# Side-chain swaps in a nanobody against a Bradyrhizobium restriction endonuclease

The target was a Bradyrhizobium restriction endonuclease, or possibly one domain of it: MAAISGQRIATAFTSGDAAATAHAKGQALEGLLGYVFEKYPGVKLLDRNVVVANGSEEIDLVFWNDRVANGLPFLPNILLFECKNWVHPVGSDAVVYFINKVRSRHLEFGFLIAANGITGDAADLNAAHQQIHNALIADNVKIIVINRQELRGISSTQQLTALIQAKIARIILRGA

The starting nanobody was: EVQLVESGGGLVQAGGSLRLSCVASGITLSTLYHAWYRQPPGNERDWVATIFRSKLFYADSVKGRFTVSRDNAKNTLYLQMNSLEPEDTATYYCWDLLDEIWGQGTLVTVSS

Computed backbone of the complex, before any changes:
Amino acid sequence: MAAISGQRIATAFTSGDAAATAHAKGQALEGLLGYVFEKYPGVKLLDRNVVVANGSEEIDLVFWNDRVANGLPFLPNILLFECKNWVHPVGSDAVVYFINKVRSRHLEFGFLIAANGITGDAADLNAAHQQIHNALIADNVKIIVINRQELRGISSTQQLTALIQAKIARIILRGA
Amino acid sequence: EVQLVESGGGLVQAGGSLRLSCVASGITLSTLYHAWYRQPPGNERDWVATIFRSKLFYADSVKGRFTVSRDNAKNTLYLQMNSLEPEDTATYYCWDLLDEIWGQGTLVTVSS
């Protein structure tokens, strides 16, 4: 277990909220995720690609995961992340776009960090949640969505692992 | 159909204690992932505590003062809050990750 700095998380969100450009907003969130996930043994950032679309910030982060016992052994070797620091929930079109990135790279998991969540209701499998459900059923692709409130509460890798495992269980048990 | 209902909030002096309850109906509280959050006036909801299966996690600001427990027979999640401070003033919410449901909230006001 490694501690995760709550101050570093808070600073990243404050800096991103205050940033004047989509690029700077993206860099703040990218830096945070690099810091957080590299706290895991065996997890290293491999690549990053900042994409600006429609005045919004989109970030592709790729981590290598050695799958060591005290790291993230239940996840595959390649972890793909996309970050949306949008004022409104991420809609179906943007979620489908991310699913296609995951699918085209032949990955079974994708992490969508959506500051204000995704559209729809997971229980009703509607809007963006319907797209996540469709990806699970059609392609065995699991899209793990983490929002700002959930990320702000993280203070250790053990806690973050619990959140990730619970999200995976929900996808399998509830379909999204 | 699925509901979480919080209770036990109120006005308390600093140093006091309260026990919040969250009663689930329409589902059995799973052992998967349940959390308490709080929303101070004018601020975002902040995480307070989580029970994940048999593991307990606490925010640094409440560690040692707050305790989460579950009573499966009563389908109830509890938050025991001791040594309350004015900064603990907030609306407290119970959350179930598996079904993504929040309760209505219960207000806790800690006076100095």

Residues are numbered sequentially along each chain, without an antibody numbering scheme. All structures and outcomes below were computed, and none was confirmed by experiment.

The site was a mostly helical surface near the target's C terminus. The binder's L32 and Y33 in CDR1 and F52 and F57 in CDR2 covered the target's stretch from Q158 to A169. In CDR3, L97 and L98 lay farther along the helix, while D99 and E100 formed salt bridges with the target's R174 and R170, respectively. From the framework, D46 paired with the target's R152.

## Trial 1: R53F

R53F seemed to leave predicted affinity intact. Neither arginine nor phenylalanine at this CDR2 position touched the target consistently, so exchanging a charge for a ring had little to act on. The starting design was kept.

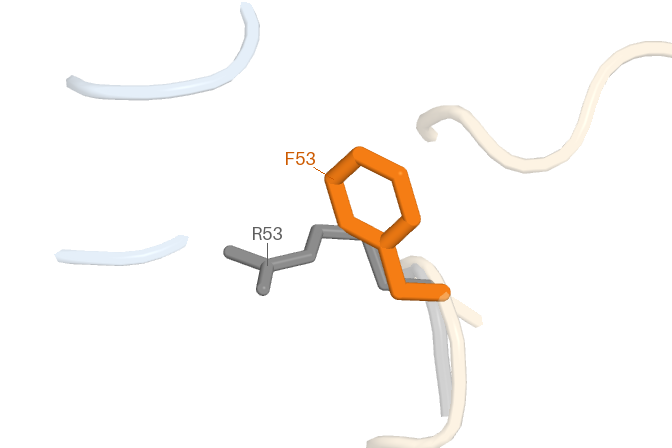
R53F has no target residue near enough to draw; these close-ups show old side chains in gray, new ones in orange and target residues in blue. Each close-up shows one of several predicted models, with close polar atoms joined by dashes; some don't hold up in repeat predictions, and the text doesn't count them.

## Trial 2: L97Y

For L97Y, the model expected binding to fall sharply. The CDR3 leucine had rested against the target's A166, K167 and R170, and with tyrosine the nanobody could no longer be placed reliably. Leucine suits a floor of alanine flanked by the hydrocarbon stems of lysine and arginine, where a longer, rigid ring may not fit. L97 stayed.

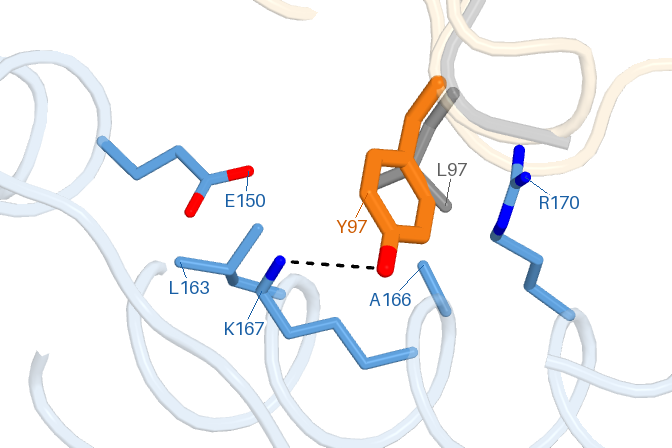
L97Y is shown with the target's L163, A166, K167 and R170.

## Trial 3: E100D

Engineered into the starting design, E100D tightened predicted binding. The shorter CDR3 acid kept the salt bridge to the target's R170 but no longer reached A122. Elsewhere, the binder's W95 gained contact with the target's E150, and its L32 lost the target's A169. Aspartate may have held the same charge pair with less side-chain freedom. This became the best design so far.

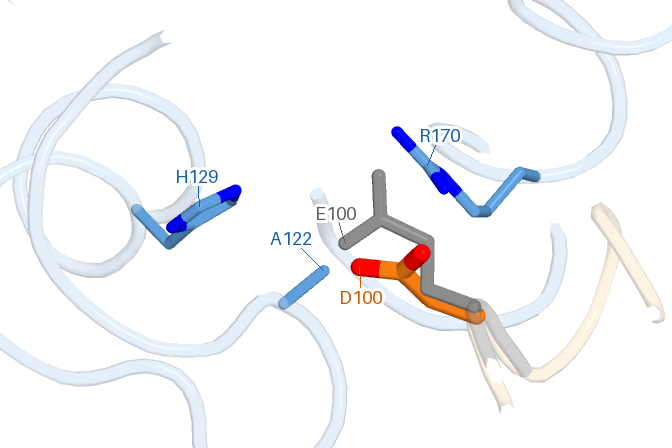
E100D is shown with the target's A122, H129 and R170.

## Trial 4: R53F

Tried again alongside D100, R53F probably made no difference to modelled binding. Once more, neither side chain had a lasting partner on the target, and the swap was not adopted.

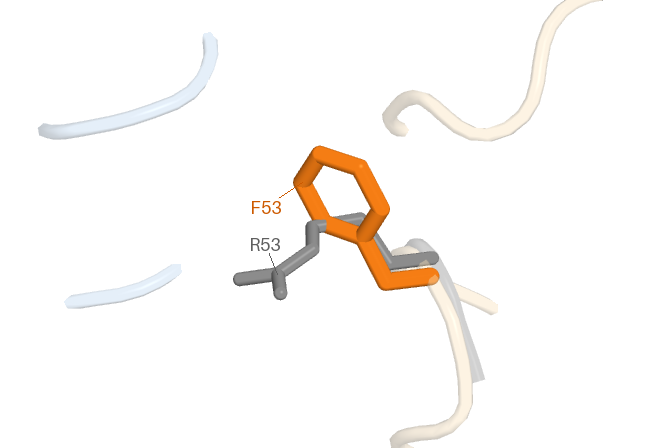
R53F appears with no target residue within drawing range.

## Trial 5: K55Q

After K55Q, the predicted interface was plausibly as stable as before. The CDR2 lysine had made no persistent contact, whereas glutamine leaned on the target's Q158. Meanwhile, a salt bridge between the binder's framework E44 and the target's R148 disappeared. The gain and loss may have cancelled, and K55 was retained.

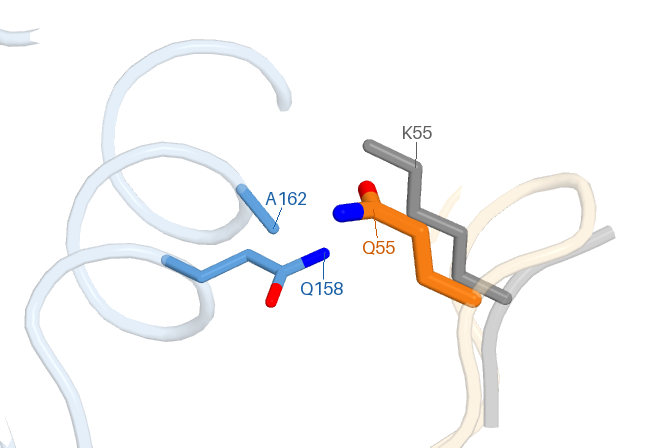
K55Q is shown with the target's Q158 and A162.

## Trial 6: L97W and D100W

Together, L97W and D100W seemed to diminish predicted affinity greatly, and no dependable arrangement of the complex emerged. The swaps removed both the leucine lying against the target's helix and the acid paired with its R170. Crowding at position 97 would agree with the tyrosine result, but the effects could not be separated. Both swaps were dropped.

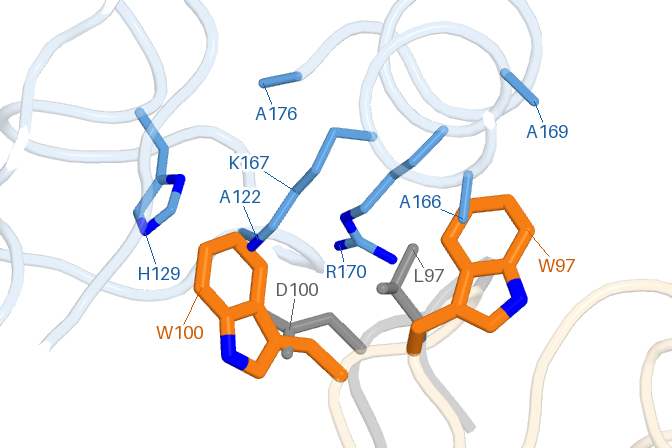
L97W and D100W are shown with target residues including A122, A166, K167 and R170.

## Trial 7: W95R

For W95R, the model expected binding to fall. The CDR3 tryptophan had lain against the target's E150. Arginine formed a salt bridge with that glutamate but also came close to the target's positive K167, and the binder's L97 and L98 lost touch with the target's R170 and L173, respectively. Repulsion and poorer packing may have outweighed the new charge pair, so W95 remained.

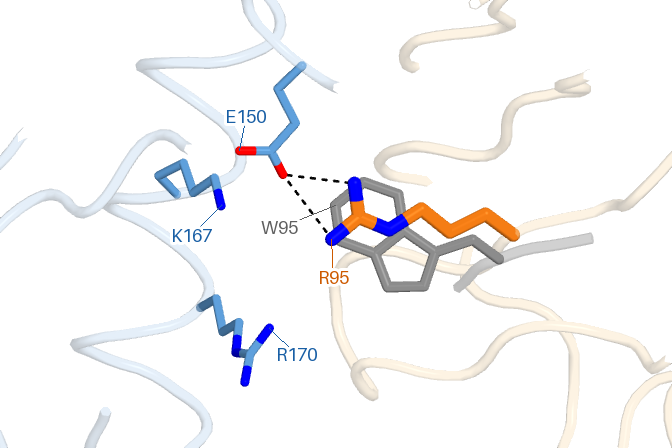
W95R is shown with the target's E150, K167 and R170.

## Trial 8: L32Y and D99L

Introduced into the best design so far, L32Y and D99L loosened predicted binding markedly. In CDR1, tyrosine kept leucine's contact with the target's A166, reached A169 and hydrogen-bonded to the helix backbone. In CDR3, L99 still touched the target's R174 but could not form aspartate's salt bridge. The binder's E44, L97 and L98 also lost contacts. Either the bulkier ring or the missing charge could have been responsible, and neither swap was kept.

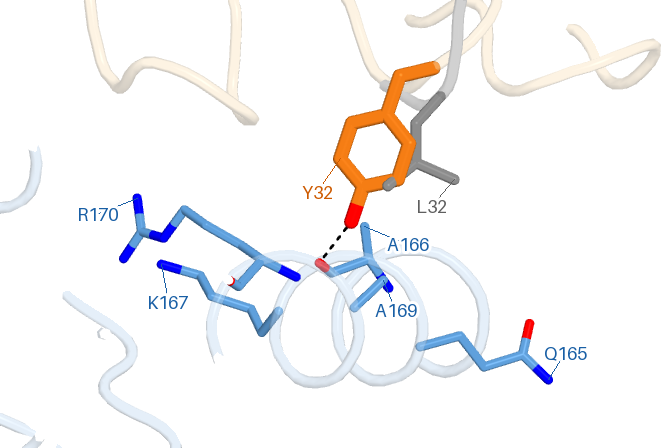
L32Y is shown with target residues including A166, A169 and R170.

## Trial 9: L32P

L32P probably impaired binding severely, according to the prediction. Leucine had covered the target's A166, but proline found no regular partner. The binder's E44 lost its salt bridge to the target's R152 and its L98 left the target's L173, although its Y37 gained a hydrogen bond to the backbone of the target's Q149. Proline's short reach and constrained backbone may have unsettled CDR1. L32 was kept.

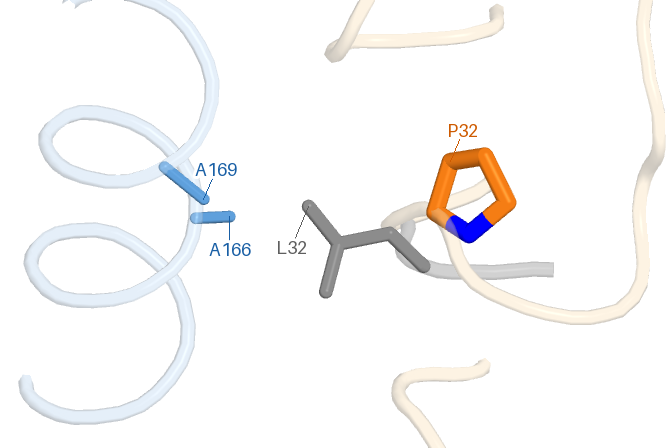
L32P is shown with the target's A166 and A169.

## Trial 10: L98A and D100P

After L98A and D100P, the predicted interface was plausibly much less stable, with no trustworthy placement of the nanobody. L98 had spanned the target's R170, L173 and R174, a surface too broad for alanine to cover. Proline removed the acid at position 100 and may also have bent CDR3. The pair was discarded without either swap being isolated.

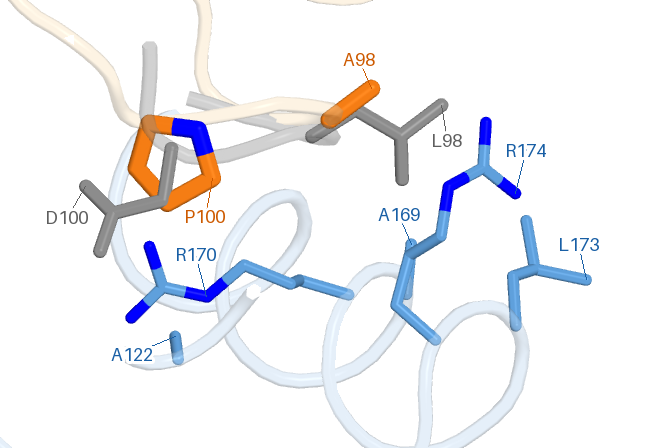
L98A and D100P are laid onto the earlier design's pose, with target residues including R170, L173 and R174.

## Trial 11: D100Y

D100Y seemed to diminish predicted affinity. Tyrosine touched the target's A122 and R170 and hydrogen-bonded to K167, but gave up aspartate's salt bridge. A backbone hydrogen bond to the target's R170 also moved from the binder's L97 to L98. Added surface apparently did not replace a negative charge in this basic patch, and D100 stayed.

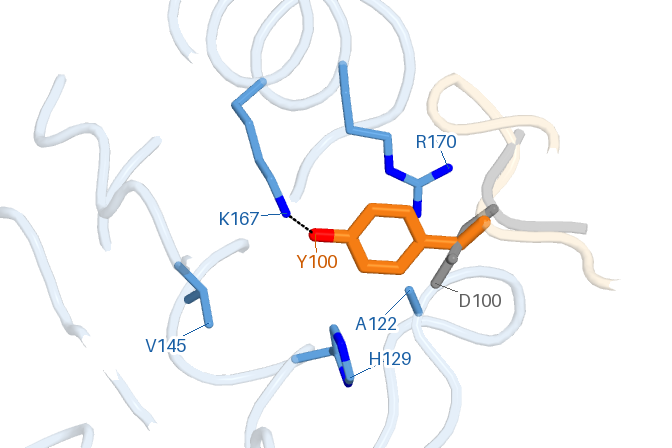
D100Y is shown with target residues including A122, K167 and R170.

## Trial 12: T31I

For T31I, the model expected binding to rise. Neither side chain at this CDR1 position held a contact with the target, so the reason was not evident locally. Elsewhere, the binder's Y33 gained a hydrogen bond to the target's Q159, Y37 gained one to the backbone of Q149, and W47 reached the target's S155. The binder's E44 lost its pairing with the target's R148. Isoleucine may have subtly reseated the loop, and the variant became the best design so far.

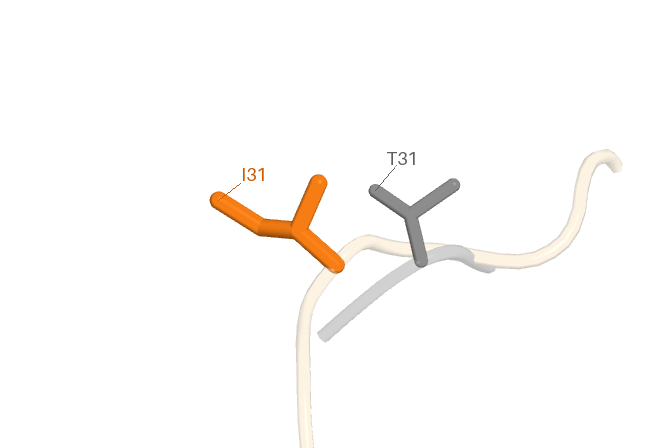
T31I appears with no target residue close enough to be drawn.

## Trial 13: K55G

Built into the best design so far, K55G loosened predicted binding greatly. By now the CDR2 lysine rested on the target's Q158, and glycine gave up that contact. Since glutamine had been tolerated earlier, the position may have needed a side chain more than a charge, perhaps partly because glycine makes a loop more flexible. K55 remained.

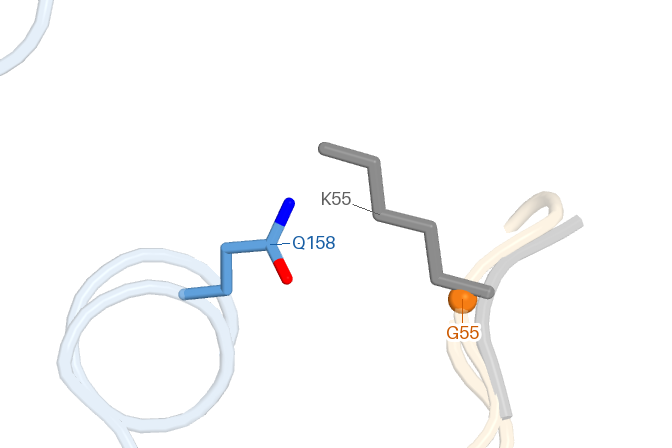
K55G is shown with the target's Q158.

## Trial 14: F52L

F52L probably weakened modelled binding a great deal, and the complex had no convincing arrangement. The CDR2 phenylalanine had covered the target's A162 and A166. Small alanines leave a helix face open to a broad ring, which leucine may have been unable to imitate. The swap was set aside.

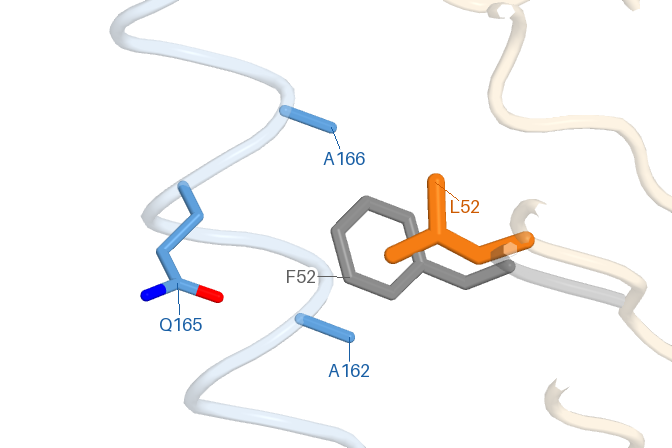
F52L is shown with the target's A162, Q165 and A166.

## Trial 15: F52Y and F57A

After F52Y and F57A, the predicted interface was plausibly more stable. Y52 kept contact with the target's A162 but left A166 for Q158 and Q159, the glutamines that the binder's F57 had covered. A57 only grazed the target's S155 and Q159. The binder's L97 gained the target's L163 while losing its backbone hydrogen bond to R170. Removing one CDR2 ring may have made room for the other, though neither swap could be credited alone. Both were carried forward.

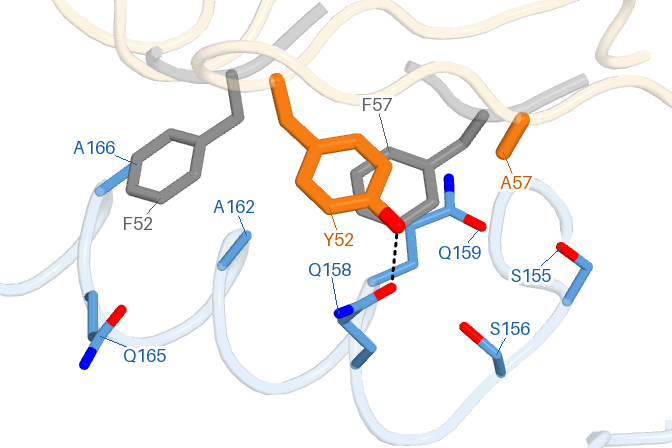
F52Y and F57A are shown with target residues including S155, Q158, Q159, A162 and A166.

## What this target wants from a binder

The best design overall combined T31I, F52Y, F57A and E100D: EVQLVESGGGLVQAGGSLRLSCVASGITLSILYHAWYRQPPGNERDWVATIYRSKLAYADSVKGRFTVSRDNAKNTLYLQMNSLEPEDTATYYCWDLLDDIWGQGTLVTVSS

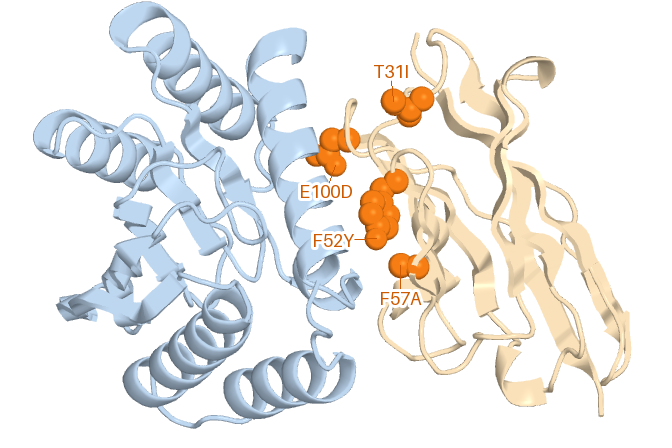
The final complex has the target in pale blue, the binder in pale orange and the side chains that differ from the start as orange spheres.

Its interface was modelled with confidence, and it was predicted to bind far better than the starting nanobody.

The predictions favored leucines at binder positions 32, 97 and 98 along the target's helix from L163 to R174, although L98 was only changed as part of a pair. They favored an aromatic ring at 52 over the target's A162, best as tyrosine together with A57, and tryptophan at 95 beside the target's E150. Position 55 accepted lysine or glutamine near the target's Q158, position 53 was indifferent to phenylalanine, and I31 helped without direct contact.

Acids appeared to suit the target's arginines: the binder's E44 and D46 ended up paired with R152, and D99 with R174. Aspartate was the preferred residue at 100, although in the final model it lacked its salt bridge to the target's R170 and sat near the like-charged E150.

The predictions argued against large rings at 97, proline at 32, glycine at 55, leucine at 52, arginine at 95 and replacing the CDR3 acids with uncharged residues.